Side-chain swaps in a minibinder against a bacterial Killer protein

Target, Killer protein (possibly a single domain of it): MIKSLKHKGLEEFFNSGSTRGIQAAHANKLRMQLAALDTATVIEDMNIPGYRLHPLKGDRKGLWSITVNGNWRVTFEFTDGNVYIVNYEDYH

Starting minibinder, 94 residues: SRRIRLLRLLARQAKLTGSPDDQDKLFEEALKASGVKSHTITFDGKTFTVRNVEEFRAFKDFFADVVGGDVAEARAHAAFVFLKSLEKKVLESQ

Structure prediction before any mutation:
């Protein structure tokens, strides 16, 4: 279950459906990804075709990444069946 | 437990299949494996009590309407979300 979000626009989108703080073109994909994150019980549940699930390294070790579209990612911590610090980021 | 392992396998298969008939079969197997006659899920403020394939299809259709985009992708996510929700419920009851 999603327990915390870092990105305020994504948090507003998750809680209210408002797209004000996200790219509107990502809304459909983000709805599916957030539903999957909120339902996952083990990290392998997020290994969905097209998501490119992988752990981050270095200073971001302990986080996971999935692809929204293009360079955009959702990153999160996964611990004991819960999801924390969900962020929505443009990677260059 | 063997029950939880089977439910996890069925959910894993649901996220990989685009076939509506295969998703419906996975639902029937999961309900049987869980030992319950129905499962209740809430999505986007609407609650479904799902006892059969027709109610499962109604849930998948509502999920797809809410999330938008490619219908086959959305239905596969709906099936996965439902089966994981059922797994969680069974796990909590043990």
């Amino acid at each position: 279950m999603i327990k915390s979000l870092k990105h305020k626009g994504l948090e507003e989108f998750f809680n209210s459906g408002s797209t004000r703080g996200i790219q509107a073109a990502h809304a459909n994909k983000l709805r599916m990804q957030l539903a999957a994150l909120d339902t996952a019980t083990v990290i392998e549940d997020m290994n969905i075709p097209g998501y490119r699930l992988h752990p981050l390294k270095g200073d971001r070790k302990g986080l996971w990444s999935i692809t929204v579209n293009g360079n955009w990612r959702v990153t999160f911590e996964f611990t004991d069946g819960n999801v924390y610090i969900v962020n929505y980021e443009d990677y260059h | 437990s063997r029950r939880i392992r089977l439910l996890r396998l069925l959910a894993r298969q649901a996220k990989l299949t685009g076939s509506p008939d295969d998703q419906d079969k996975l639902f029937e197997e999961a309900l049987k494996a869980s030992g319950v006659k129905s499962h209740t899920i809430t999505f986007d403020g609407k609650t479904f009590t799902v006892r059969n394939v027709e109610e499962f299809r109604a849930f998948k259709d509502f999920f797809a309407d809410v999330v938008g985009g490619d219908v086959a992708e959305a239905r596969a996510h709906a099936a996965f979300v439902f089966l994981k929700s059922l797994e969680k419920k069974v796990l909590e009851s043990q």

The site on the target runs from a helix bearing N28, R31, M32, A35 and T39, through a loop containing T41, to the acidic pair E44 and D45 and the loop beyond them. It offers nonpolar surface, charges of both signs and accessible backbone groups. The starting binder meets it with helices 1, 3 and 4. All structures and binding outcomes described here are predicted by computation, and none comes from an experiment. Each trial makes one swap in the best design so far and is judged against that design.

Trial 1 makes the swap E73M in helix 4 and is predicted to be neutral. The binder's glutamate forms a salt bridge with target K29 and rests against target M32. Methionine gives up the charge pair but stays in contact with M32. This suggests that the salt bridge adds little, as is common for charge pairs exposed to water. The swap is not carried forward.

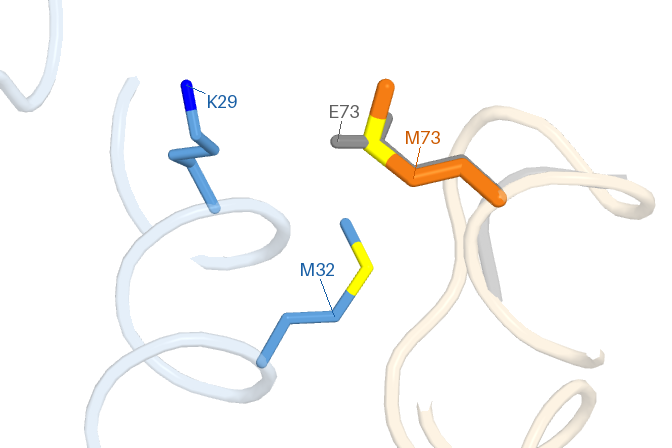
E73M beside target K29 and M32, with the old side chain in gray, the new one in orange and target residues in blue. The close-ups each come from a single predicted structure, whose polar contacts are dashed; some don't hold up in repeat predictions, and the text doesn't count them.

In trial 2, V81S is predicted to impair binding severely. This helix 4 valine sits against target A35 and T39, and with serine in its place the binder cannot be positioned reliably on the target. Serine is smaller and polar, so it probably fails to cover the methyl groups of these residues while bringing a hydroxyl that is costly to bury.

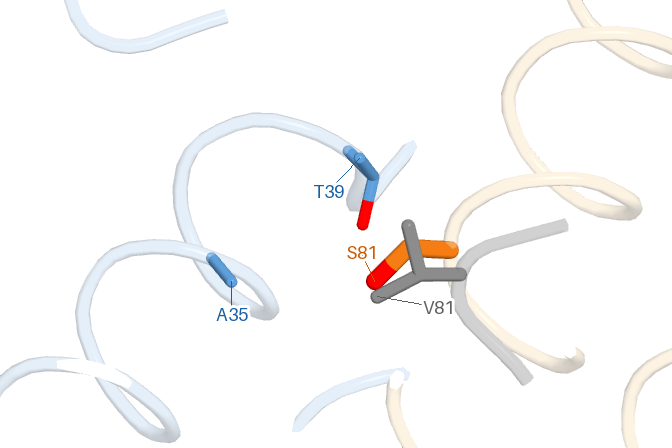
The V81S swap, shown with target A35 and T39.

Trial 3, G68D, ranks worse than the starting design. The glycine lies in a binder loop and only grazes target N28 and M32. With aspartate there, binder positions 67 and 68 both gain backbone hydrogen bonds to N28, and binder H77 gains a bond to the main chain of M32. However, binder K15 loses its bond to the backbone of target D45, binder L16 leaves target P49, and the salt bridge to target K29 breaks. Such scattered changes suggest that the binder shifts at a net cost.

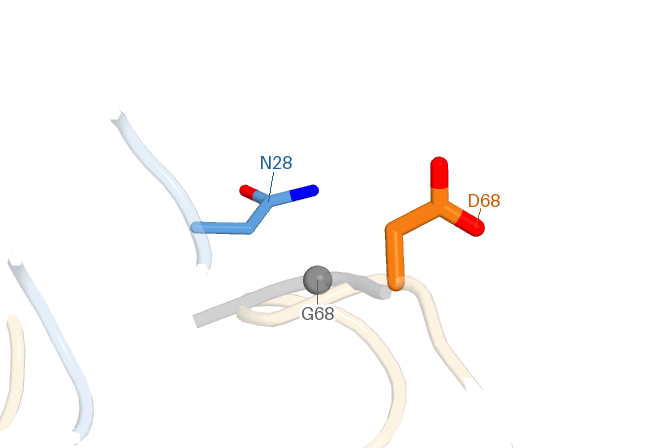
G68D in the binder loop, with target N28.

Predicted affinity decreases sharply with V67D, the swap in trial 4. In helix 3 of the binder, V67 leans on target R31 and M32 and makes a backbone hydrogen bond to R31. The aspartate variant yields no trustworthy model of the complex. Although a carboxylate could in principle pair with arginine, this position appears to need a nonpolar group against the methionine and the aliphatic stem of the arginine.

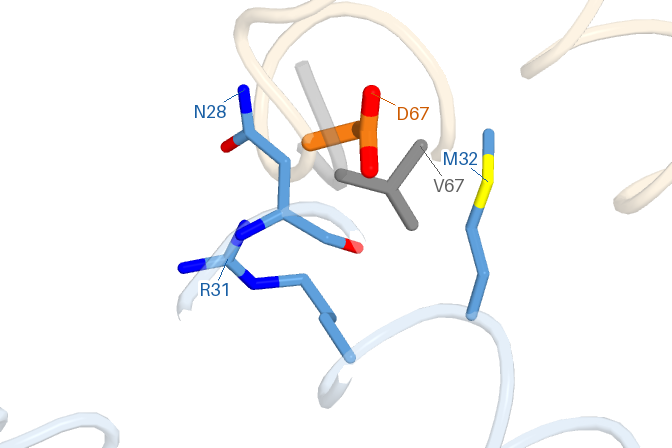
V67D and target residues N28, R31 and M32.

Trial 5 introduces K84L in helix 4, which is predicted to be strongly deleterious. The lysine lies along target T39, T41 and D45, hydrogen bonds to T41 and forms a salt bridge with D45. Leucine still touches T39 and D45 but can make neither polar interaction. The bonds from binder E87 to target T41 and from binder K15 to the D45 backbone also disappear, while binder R8 gains a contact with target V42. Packing alone seems a poor substitute for a charged amine beside this hydroxyl and carboxylate.

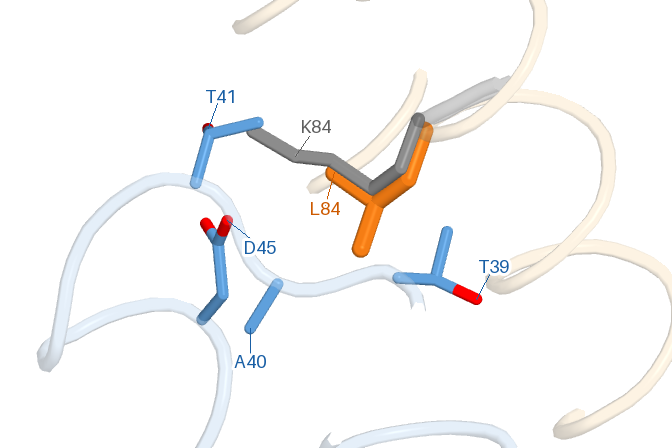
K84L with target T39, A40, T41 and D45.

With F63M, trial 6 ranks far worse. The phenylalanine projects from helix 3 onto target A35, whereas the methionine variant has no dependable binding position. Both side chains are hydrophobic, so the difference may lie in the broad, rigid shape of the ring, which a flexible chain cannot reproduce.

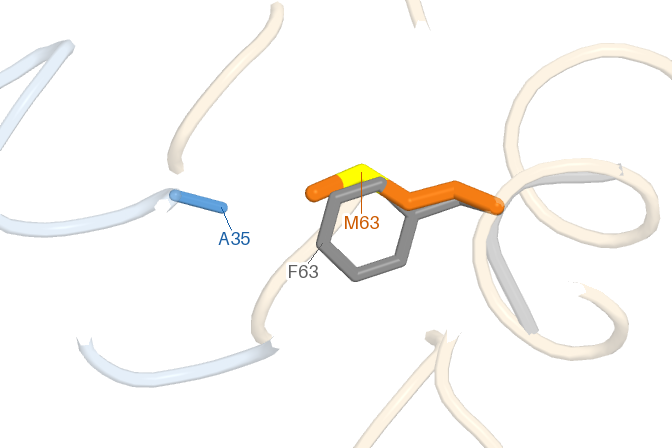
F63M near target A35, with the variant laid onto the earlier design's pose.

In trial 7, K15Q is predicted to boost binding greatly. The lysine in helix 1 hydrogen bonds to the backbone of target E44, D45 and N47, and glutamine retains only the bond to D45. Elsewhere, binder D44 gains a salt bridge with target R31, binder E73 loses its bridge with target K29, and binder H77 exchanges its hydrogen bond to target Y51 for one to the backbone of target M32. A neutral amide may be cheaper to remove from water than a charged amine, though the contacts alone do not explain the size of the gain. The K15Q variant becomes the best design so far.

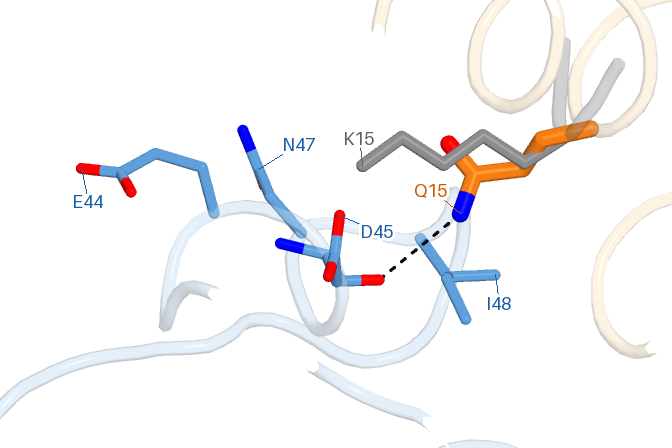
K15Q alongside target E44, D45, N47 and I48.

Trial 8 adds F43I to the K15Q design and is predicted to diminish binding markedly. F43, in the binder's first strand, makes only glancing contact with target R31 and A35. Isoleucine has no persistent contact with the target, and the neighbouring binder D44 loses its salt bridge with R31. The effect is large for so marginal a contact, which hints that the ring helps to hold the binder's own structure in place.

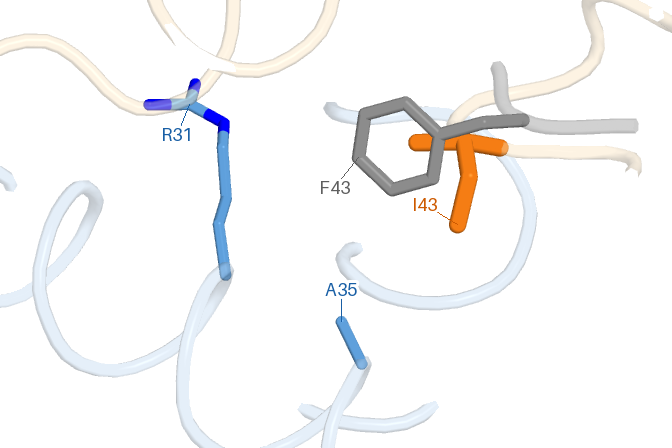
F43I, drawn with target R31 and A35.

F43D, tested at the same position in trial 9, also ranks far worse. Aspartate likewise gives up the ring's light contact with the target, and the only other change is that binder V67 comes to rest on target N28. The interface offers little explanation. Since a branched hydrophobic residue and a small acidic one both fare poorly, aromatic bulk may be what this position requires.

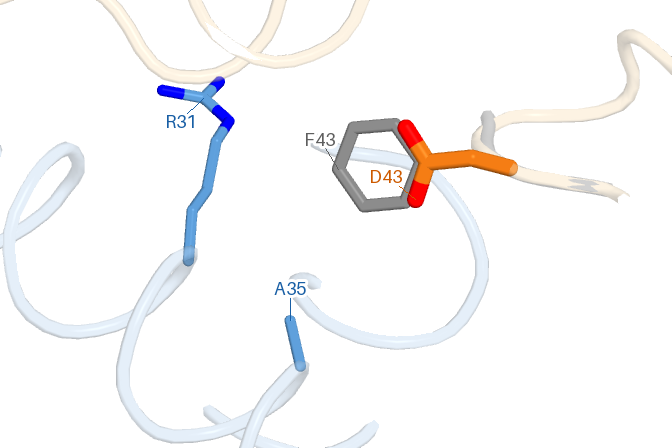
F43D, drawn with target R31 and A35.

Predicted affinity increases in trial 10, which makes the swap K88R late in helix 4. The lysine hydrogen bonds to the backbone of target D38 and lies against target T39 and T41. Arginine keeps the T41 contact, reaches target M1 and bonds instead to the backbone of target A40 and G81. Its longer reach and the several donors of its guanidinium group plausibly let it bridge target segments that are distant in sequence. The swap is kept, making K15Q/K88R the best design so far.

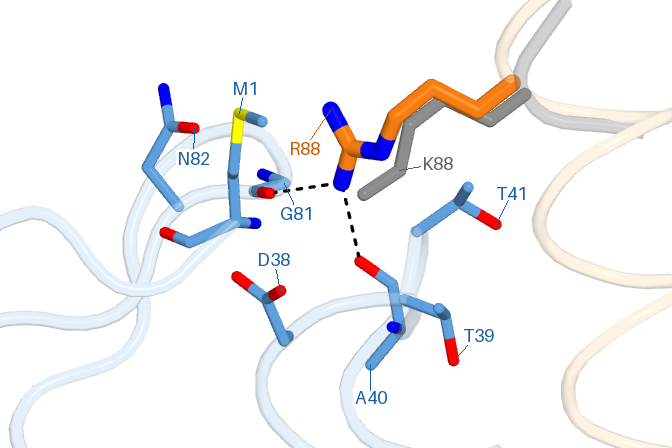
K88R among target M1, D38, T39, A40, T41, G81 and N82.

Trial 11 places G68S in that design, and predicted affinity is essentially unchanged. Where glycine just brushes target N28, serine makes a backbone hydrogen bond to it. Binder F43 also settles onto target A35, but binder Q15 loses its bond to the backbone of target D45. The gains and the loss may cancel, and glycine is retained. As with aspartate here, a new bond to N28 brings no net predicted benefit.

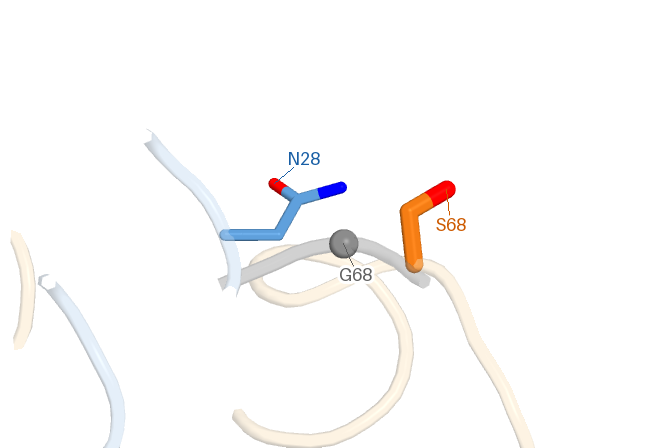
G68S next to target N28.

The swap in trial 12, H77M, is predicted to impair binding. This helix 4 histidine both touches target M32 and hydrogen bonds to its backbone. Methionine preserves the packing and extends it to target A36, but cannot donate the bond. A new salt bridge from binder R12 to target D45 does not make up the difference, which suggests that a polar ring suits this spot better than extra nonpolar contact.

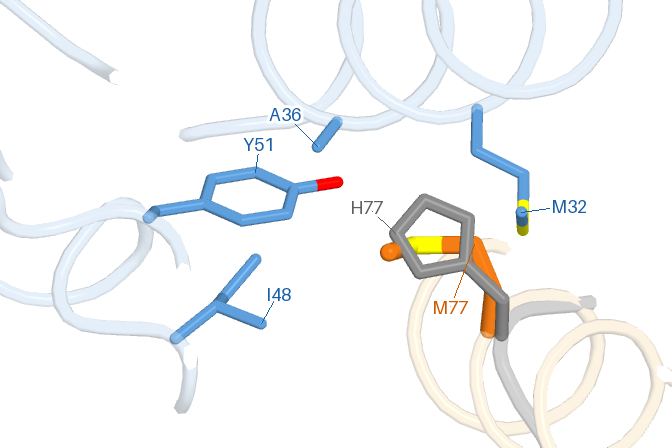
H77M with target M32, A36, I48 and Y51.

In trial 13, K84S causes a large decrease in predicted affinity. The lysine's packing on target T39, T41 and D45, its hydrogen bond and its salt bridge give way to a complex too uncertain to interpret. Serine is polar but uncharged, and probably too short to reach the same partners. Together with K84L, this points to a need for both length and positive charge.

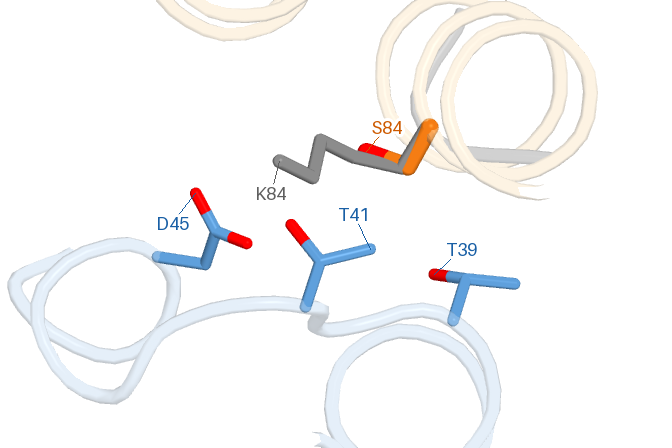
K84S near target T39, T41 and D45, with the variant laid onto the earlier design's pose.

Trial 14 tests F80Y in helix 4, and the swap is predicted to be highly deleterious. Phenylalanine presses against target D45, whereas tyrosine hydrogen bonds to that residue's backbone. Binder R12 gains a bond to the backbone of target N47, but binder K84 no longer packs against target T41, and binder E87 comes close to the like charge of D45. Accommodating the added hydroxyl may displace helix 4 enough to outweigh the new bonds.

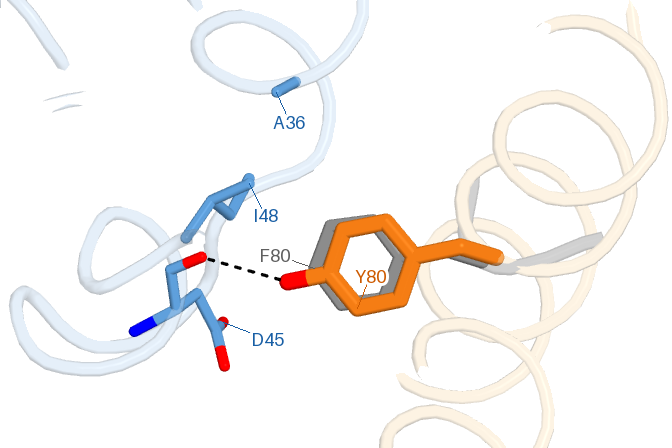
F80Y and target residues A36, D45 and I48.

F80L, in trial 15, is predicted to diminish binding greatly. Leucine contacts target I48 in place of D45. Binder Q15 gains a bond to the backbone of target E44, binder E73 recovers its salt bridge with target K29, and binder H77 switches from the M32 backbone back to target Y51. These last two changes undo part of the rearrangement seen with K15Q. Both swaps at position 80 are consistent with a space closely fitted to an unsubstituted phenyl ring.

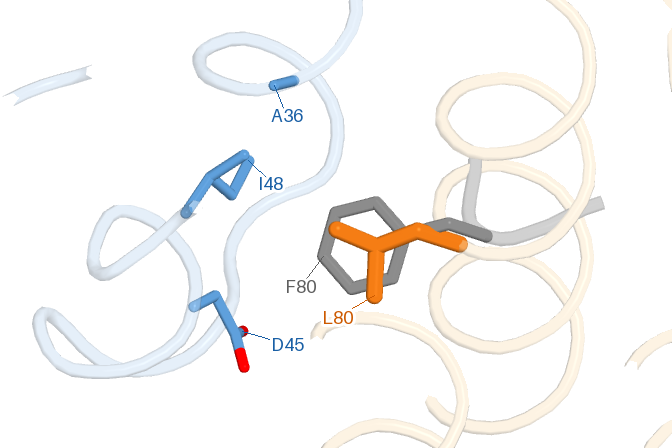
F80L and target residues A36, D45 and I48.

Trial 16, R88H, ranks far worse than the best design so far. Arginine contacts target M1 and T41 and bonds to the backbone of target A40 and G81, while the histidine variant cannot be placed with any certainty. Histidine is shorter than arginine or lysine and mostly uncharged, so it probably cannot engage the backbone groups that either of them reaches.

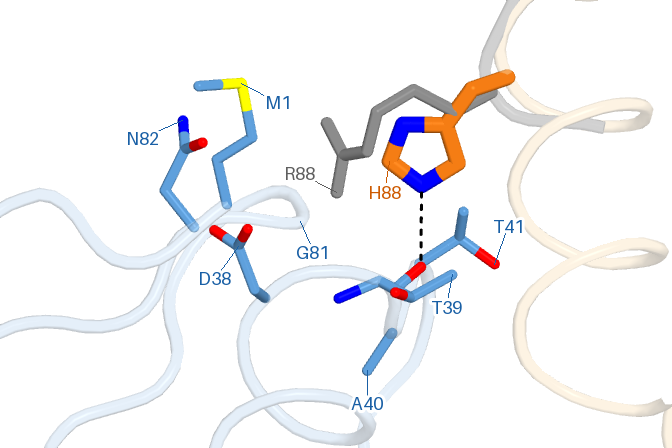
R88H among target M1, D38, T39, A40, T41, G81 and N82.

The best design overall is K15Q/K88R, which ranks far better than the starting design and has a confidently predicted interface. Its sequence is: SRRIRLLRLLARQAQLTGSPDDQDKLFEEALKASGVKSHTITFDGKTFTVRNVEEFRAFKDFFADVVGGDVAEARAHAAFVFLKSLERKVLESQ

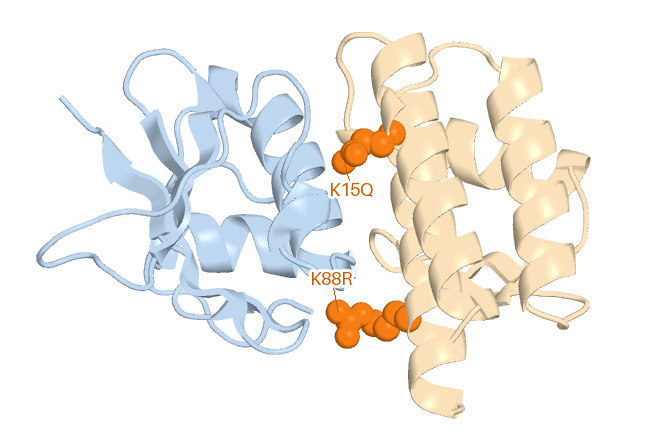
The whole final complex, with the target in pale blue, the binder in pale orange and the side chains changed by K15Q/K88R as orange spheres.

The predictions favor a binder that covers the target helix with well-fitted nonpolar side chains. Binder V66 and V67 meet target R31, V67 also meets target M32, and binder F63 and V81 cover target A35. Valine is preferred to the polar replacements tried at 67 and 81, and phenylalanine to every alternative tried at 43, 63 and 80, even though F43 hardly reaches the target. At binder position 77, the preference is for a histidine that can both touch M32 and bond to its backbone.

Around the target's loops and acidic pair, the predictions favor long polar side chains: glutamine at binder position 15 against the D45 backbone and I48, lysine at 84 joining T41 and D45, and arginine at 88 spanning the backbone of A40 and G81. Binder E87 adds a hydrogen bond to T41, while the salt bridge to target K29 appears dispensable and added bonds to target N28 bring no net gain. The predictions argue against shorter, uncharged residues at 84 and 88, against polar groups in the nonpolar patch, and against reshaping the phenyl rings, even when doing so adds a hydrogen bond.